Reshaping a nanobody against an OmpR/PhoB-type domain protein

The target is an OmpR/PhoB-type domain-containing protein from Alphaproteobacteria, or possibly one domain of it: MADTHVVSALKNKRGELAGTIDALQDQLRQAFIDMDHIDASLRMFVPDIELEEIKPKPLPPRHRAFKGQVTRAILAMLRKEGPMDARAITLRLMAERELNLNDAGLQKAMHKRIGAALRNLRERTLVVSEAGKSGLLRWSVVV

The starting binder is a 113-residue nanobody: QVQLQESGGGLVQPGGSLRLSCAASGTTLSSYSSGWYRQAPGKERELVASIFSKGGTLYAESVEGRFTISRDNVKNTLYLQMNSLKPEDTAMYYCRDDDSASWGQGTQVTVSS

Predicted starting complex, target first:
């Protein structure tokens, strides 16, 4: 039986969620391992330590806000300006942050980060890509 | 076949103005982004200005406030209005269609007293 358009999209989303779950499980497992090592080290210095009295630290909001800021900027930019390739998106973000558009090293570093963000947004079905006349991908928001 | 033909360059005194034109065929400039670049002798080609399909623009810091990019969708032509020209603006200026990655042949701008 051939997949319908809806079924194919749902299969892709399921694959994305399964991968996300695997990554979070790996992170949880590593955090437990790291905690065990830290607890062992603490007991070497303070044998009677009450480990349960050490409260979890909250995650820094700066890290979460920075990632969301870039993602929001990309989506707003694509919605406002129409199709753009990764280079154009990079240059626009650099201009908005008053960075030197002709700084090749910075441009390359930001382009790599923007490319990764775009691929992530595509996996989350928030953007699509298609090849332009030159073969380079141009990105658009999902309508 | 995409063709981009620049014109409007020349010799001008500091503080003067020029308007560059880029007539396009084989592509529709309004369907994607396009822009102006320049290359001075001994330097790498650098972005001057870009315009996106819906009309948003961006400029290199060195030209912001002095140069204006625009597009005439009926004539399928890209423009660069260059005011308050400085000797450091001396370069070969190129038009680029980002969709096809095509370049024009360039037009020379020389700012000299």
């Amino acid at each position: 039986m051939a997949d319908t358009h809806v079924v194919s999209a749902l299969k892709n989303k399921r694959g994305e969620l399964a991968g996300t779950i695997d990554a979070l499980q790996d992170q949880l497992r590593q955090a437990f391992i790291d905690m065990d090592h830290i607890d062992a080290s603490l007991r070497m210095f303070v044998p009677d330590i009450e480990l349960e009295e050490i409260k979890p630290k909250p995650l820094p909001p700066r890290h979460r806000a920075f990632k969301g800021q870039v993602t929001r900027a990309i989506l707003a930019m694509l919605r406002k300006e129409g199709p753009m390739d990764a280079r154009a998106i990079t240059l626009r973000l650099m201009a908005e942050r008053e960075l030197n558009l002709n700084d090749a090293g910075l441009q390359k570093a930001m382009h790599k980060r923007i490319g990764a963000a775009l691929r992530n947004l595509r996996e989350r079905t928030l953007v699509v890509s298609e090849a332009g006349k030159s073969g380079l991908l141009r990105w658009s928001v999902v309508v | 076949q995409v063709q981009l033909q620049e014109s409007g360059g020349g010799l001008v005194q500091p503080g003067g103005s020029l308007r560059l034109s880029c007539a396009a065929s084989g592509t529709t400039l309004s369907s994607y982004s396009s822009g102006w670049y320049r290359q001075a002798p001994g330097k790498e080609r650098e972005l001057v200005a870009s315009i996106f399909s819906k009309g948003g623009t961006l400029y290199a810091e060195s030209v912001e406030g002095r140069f204006t990019i625009s597009r005439d969708n009926v004539k399928n032509t890209l423009y660069l209005q260059m005011n308050s020209l400085k000797p450091e603006d001396t370069a070969m200026y190129y038009c680029r269609d980002d969709d096809s990655a095509s370049w024009g042949q360039g037009t020379q701008v020389t700012v000299s007293s």

The target site includes a hydrophobic patch formed by helical Leu91 and Ala95 and loop residue Leu101. Its helices also present charged Glu81, Arg87 and Arg92, its loops supply Met84, Asp85 and Lys133, and a strand carries Arg138.

Residues are numbered sequentially along each chain, without an antibody scheme. All structures, and the binding outcomes judged from them, are computed rather than measured. Each mutant is made from the running best, initially the starting nanobody.

Predicted binding by the Y32W, K54N mutant falls far behind that of the running best. In CDR1, Tyr32 rests against the target's Pro83, Met84 and Arg138 and hydrogen-bonds to Asp85, while Lys54 in CDR2 lies against target Glu81. Tryptophan adds bulk and lacks the hydroxyl, and asparagine removes a positive charge beside an acid. Either could matter, but the mutant cannot be placed reliably on the target, so its contacts are unknown.

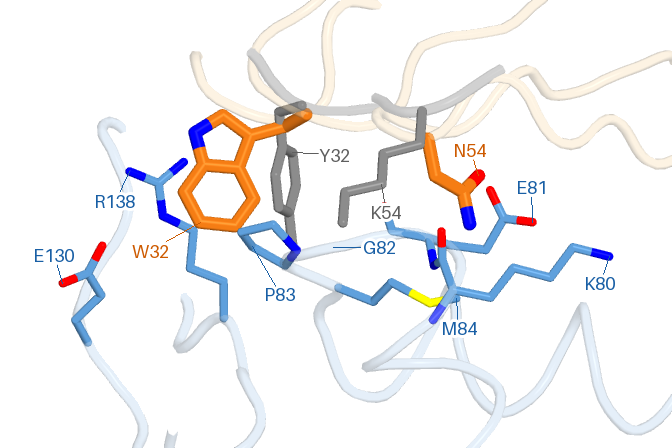
Y32W and K54N laid onto the earlier pose near target Glu81, Met84 and Arg138, with old side chains gray, new ones orange and target residues blue. Dashes in these pictures mark polar contacts in a single prediction; the description keeps to bonds found in a majority of the models.

If F52W and D99S are made, binding is predicted to be much poorer. Phe52 in CDR2 sits against the target's Glu81, Met84 and Arg92. Asp99 in CDR3 forms a salt bridge with target Arg138 and hydrogen-bonds to the backbone of Lys133 and Ser134. No dependable complex emerges for the mutant. The larger ring may crowd its neighbours, and serine cannot supply the charge for the bridge.

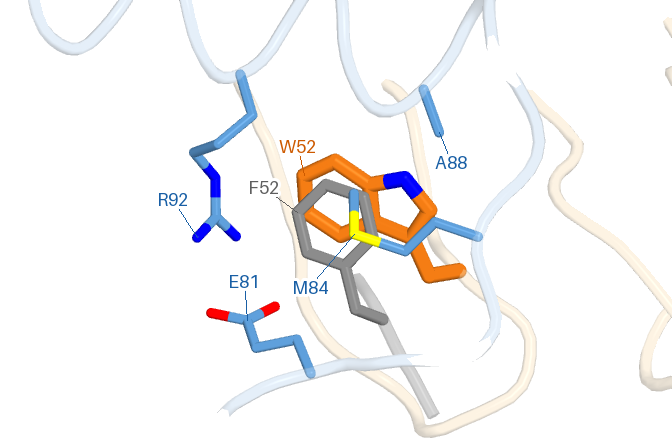
F52W among target Glu81, Met84, Ala88 and Arg92.

With Y59F and D98G, the modelled interaction is strongly disfavoured. Tyr59 in CDR2 only grazes target Leu101, and Asp98 in CDR3 only grazes target Ser134. Such light contacts do not explain the loss, and the mutant's position is uncertain. One possibility is that glycine, with its freer backbone, loosens CDR3.

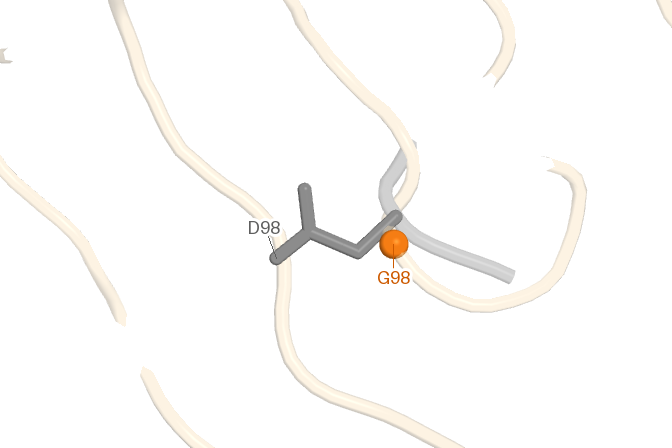
D98G, with no target residue near enough to be drawn.

D98G with A101V is expected to lower affinity sharply. Like Asp98, the binder's Ala101 in CDR3 just brushes target Ser134, and again there is no trustworthy bound structure. Two poor mutants now share D98G, which casts suspicion on it, although neither separates it from its partner.

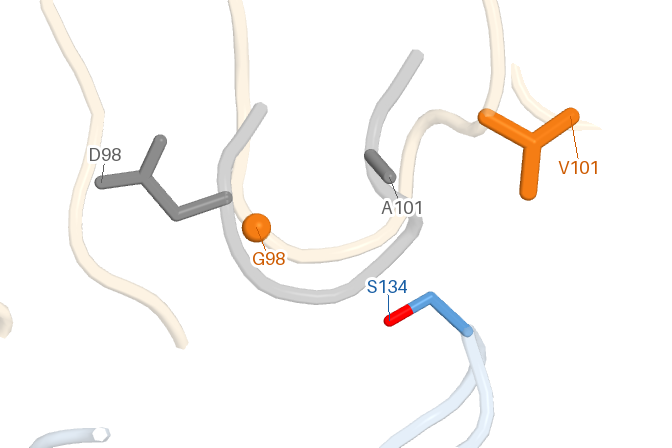
D98G and A101V laid onto the earlier pose beside target Ser134.

Given G56P and D99A, the nanobody is predicted to bind far less readily. Gly56 in CDR2 has only marginal contact with target Glu81, but proline would restrict the backbone there. Alanine at binder position 99 removes the carboxylate that pairs with target Arg138. Both are plausible costs, though the mutant's placement is too uncertain to show either.

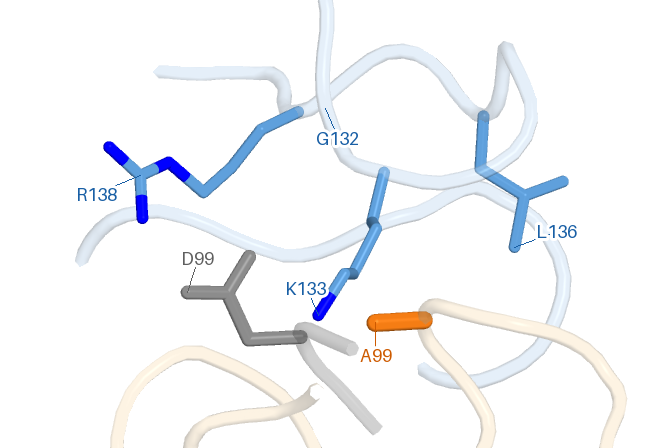
D99A near target Gly132, Lys133, Leu136 and Arg138.

The S53P, L58I mutant shows improved computed binding and becomes the running best. Both substitutions lie in CDR2. Leu58 meets the target's Leu91, Ala95 and Leu101, and isoleucine keeps these contacts while adding Arg92. Ser53 skims target Glu81 and Gly82, and proline similarly skims Glu81 and Pro83. Isoleucine's branching may fit the helix better, or proline may steady the loop, but neither can take the credit alone.

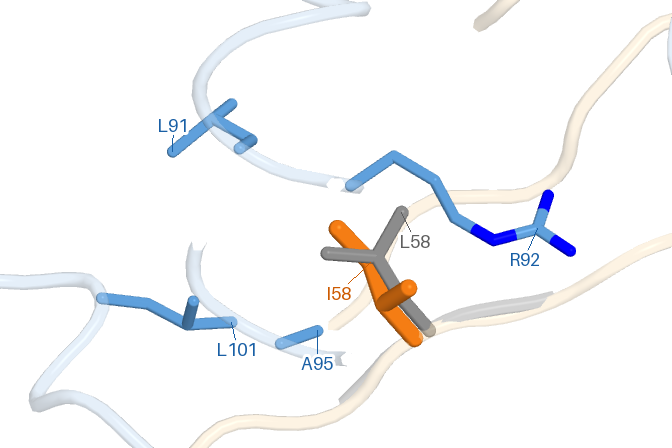
L58I beside target Leu91, Arg92, Ala95 and Leu101.

Predicted binding by the S100T mutant resembles that of the running best, so the substitution is not kept. Ser100 in CDR3 lies against target Lys133, whereas threonine only brushes Lys133 and Ser134. The binder's Asp99 gains a salt bridge to that lysine but loses hydrogen bonds to its backbone. Binder Tyr32 gains a hydrogen bond to target Asp85 and loses contact with Pro83. These exchanges appear to cancel.

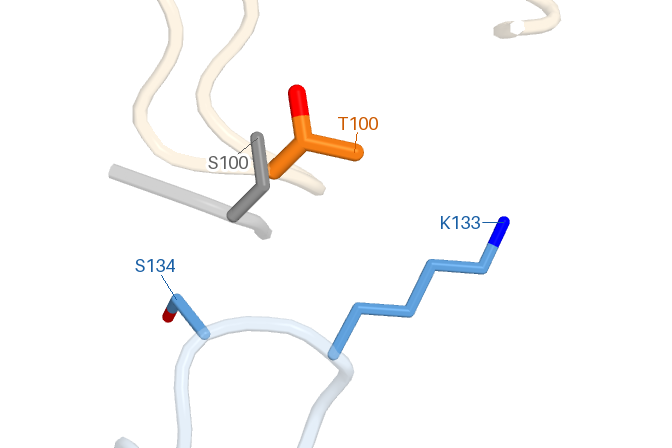
S100T beside target Lys133 and Ser134.

If F52R is made, binding is expected to be much weaker. The binder's Phe52 ring lies against target Glu81, Met84 and Arg92, and with arginine there the complex cannot be modelled with confidence. Although arginine might pair with the glutamate, it also brings positive charge towards the target's Arg92. This single substitution suggests that the spot prefers a nonpolar ring despite its charged surroundings.

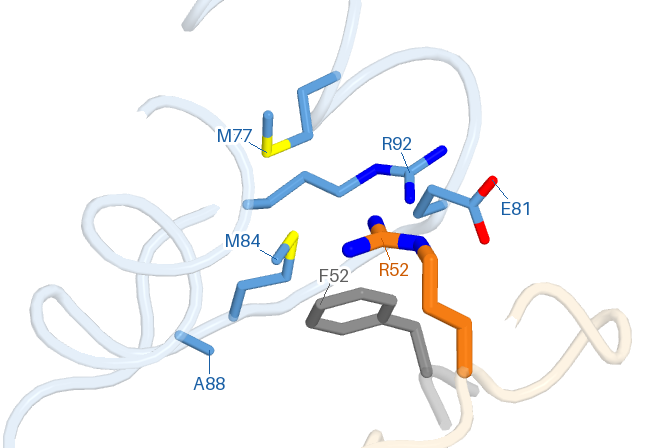
F52R among target Met77, Glu81, Met84 and Arg92.

With Y32K and G56R, the computed interaction is heavily disfavoured. In the running best, Tyr32 contacts the target's Pro83, Met84, Asp85 and Arg138, and the backbone of binder Gly56 hydrogen-bonds to target Glu81. The mutant has no reliable placement. It gives up an aromatic ring and adds two positive charges facing an arginine-rich site, and either feature could be responsible.

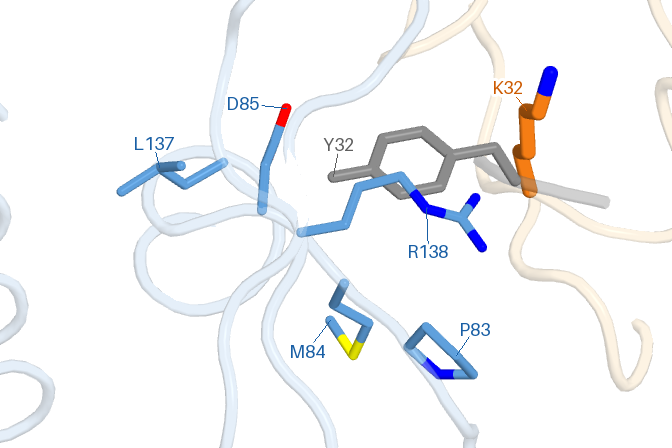
Y32K near target Pro83, Met84, Asp85 and Arg138.

Y59R with D99A is expected to lower affinity. Binder position 59 grazes target Leu101 as either tyrosine or arginine. Ala99 keeps a backbone hydrogen bond to target Ser134 but loses the Arg138 salt bridge and the Lys133 contacts. The binder's Tyr32 also loses its hold on target Pro83, Met84 and the Asp85 backbone. The contacts point towards the missing aspartate, though D99A is not tested alone.

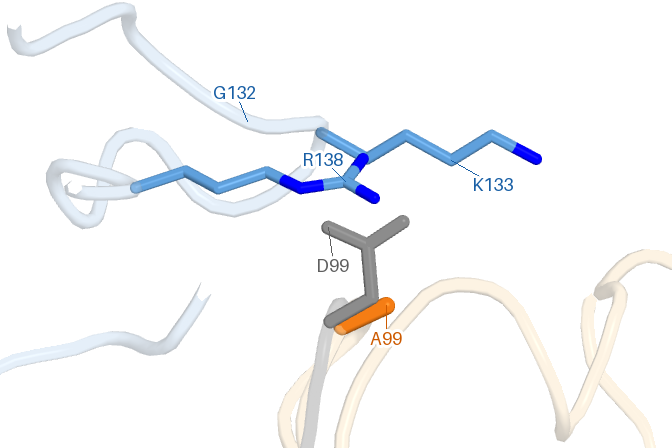
D99A beside target Gly132, Lys133 and Arg138.

Carrying K54N alone, the nanobody is predicted to bind less readily. Asparagine preserves the lysine's contact with target Glu81 and even adds a hydrogen bond, while binder Phe52 gains contact with target Ala88. However, the binder's Tyr32 trades target Pro83, Met84 and the Asp85 backbone for Gly132 and a hydrogen bond to Arg138. The new bonds apparently do not repay this rearrangement or the loss of positive charge near the glutamate.

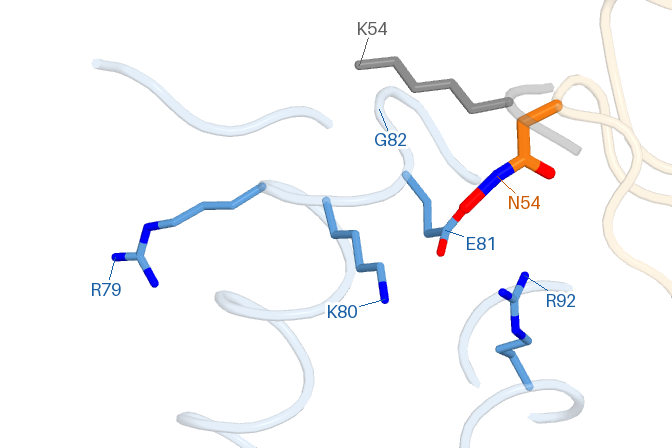
K54N near target Lys80, Glu81, Gly82 and Arg92.

The G26E, Y59V mutant shows essentially unchanged computed binding and is not carried forward. Position 26 in CDR1 skims target Lys133 before and after, as position 59 in CDR2 does target Leu101. The new glutamate forms no salt bridge, a reminder that opposite charges need suitable geometry as well as proximity.

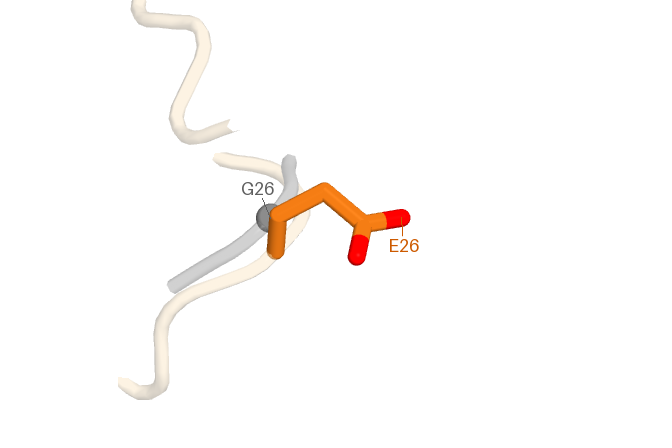
G26E, with no target residue within drawing distance.

Predicted binding by the G56I mutant surpasses that of the running best, which it replaces. Glycine offers a backbone hydrogen bond to target Glu81, whereas isoleucine lays a side chain against both Glu81 and Arg92. Charged residues have hydrocarbon stems, and covering these may explain the gain. Elsewhere, binder Tyr32 gains a hydrogen bond to target Asp85, binder Lys54 one to the target's Lys80 backbone, and binder Asp99 a salt bridge to target Lys133. In exchange, the binder's Tyr32, Phe52 and Ile58 lose contact with target Pro83, Glu81 and Arg92, respectively.

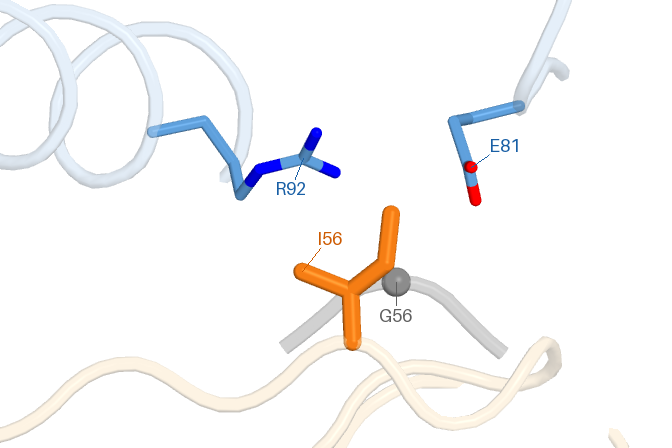
G56I beside target Glu81 and Arg92.

If F52Y and D99E are made, binding is predicted to be far poorer. The binder's Phe52 now rests on target Met84 and Arg92, and its Asp99 bridges target Lys133 and Arg138. Both substitutions look conservative, adding only a hydroxyl and a methylene, yet no convincing complex results. At least one of these positions probably demands a precise fit.

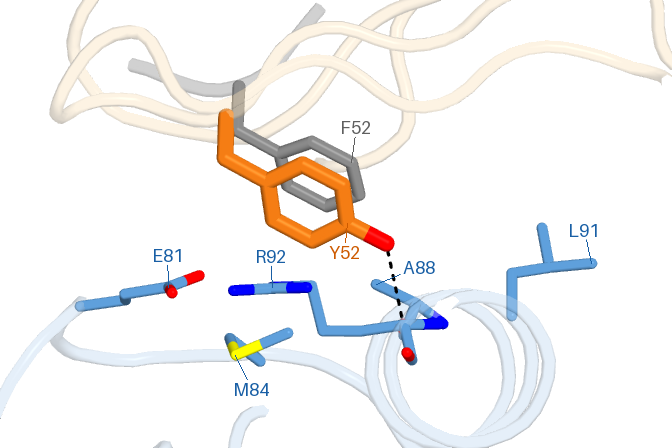
F52Y among target Glu81, Met84, Ala88, Leu91 and Arg92.

R96Y with S100T is expected to raise affinity, and both are kept. Arg96 in CDR3 sits close to the like-charged target Arg87, while the tyrosine replacing it makes no consistent target contact. Binder position 100 brushes target Lys133 and Ser134 before and after, and binder Tyr32 loses some packing against target Asp85. Since S100T alone makes little difference in an earlier background, relief of charge repulsion is the likelier explanation, though R96Y is not tested alone.

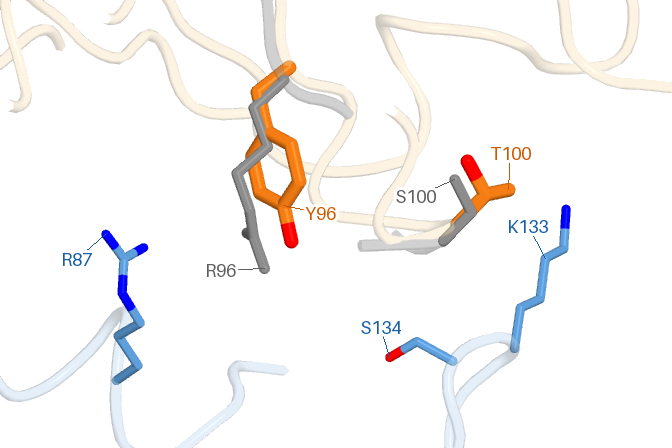
R96Y and S100T with target Arg87, Lys133 and Ser134.

The overall best design carries S53P, G56I, L58I, R96Y and S100T. Its interface is modelled with confidence, and its predicted binding is far better than that of the starting nanobody: QVQLQESGGGLVQPGGSLRLSCAASGTTLSSYSSGWYRQAPGKERELVASIFPKGITIYAESVEGRFTISRDNVKNTLYLQMNSLKPEDTAMYYCYDDDTASWGQGTQVTVSS

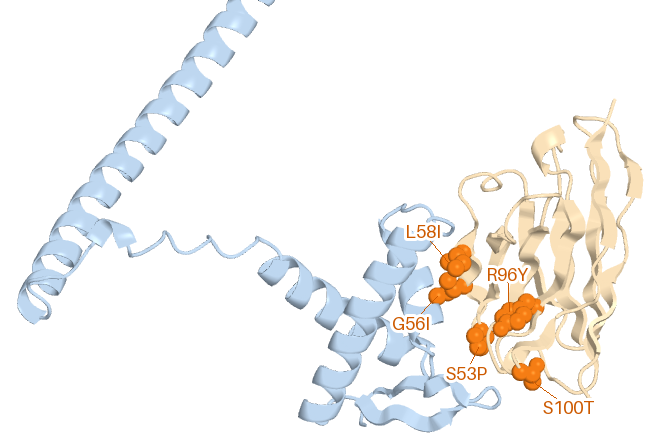
The whole final complex, with the target pale blue, the binder pale orange and the side chains that differ from the start as orange spheres.

Against this target, the predictions favour a largely nonpolar CDR2 face. The binder's Phe52 covers target Met84 and Arg92, its Ile56 covers target Glu81 and Arg92, and its Ile58 joins framework Leu47 on the target's patch around Leu91 and Leu101. They also favour keeping binder Tyr32, which combines packing against target Met84 and Arg138 with hydrogen bonds to Asp85, and lysine over asparagine at binder position 54.

In CDR3, they favour acidic side chains facing the target's basic ones. Binder Asp99 pairs with target Lys133 and Arg138, and in the final model binder Asp98 pairs with target Arg87, which also hydrogen-bonds to framework Tyr37. Binder positions 26, 59 and 100 appear to tolerate some change. The predictions argue against arginine at binder position 52 and, less directly because the evidence comes from paired substitutions, against positive charge near target Arg87 and against replacing the binder's Tyr32, Asp98 or Asp99.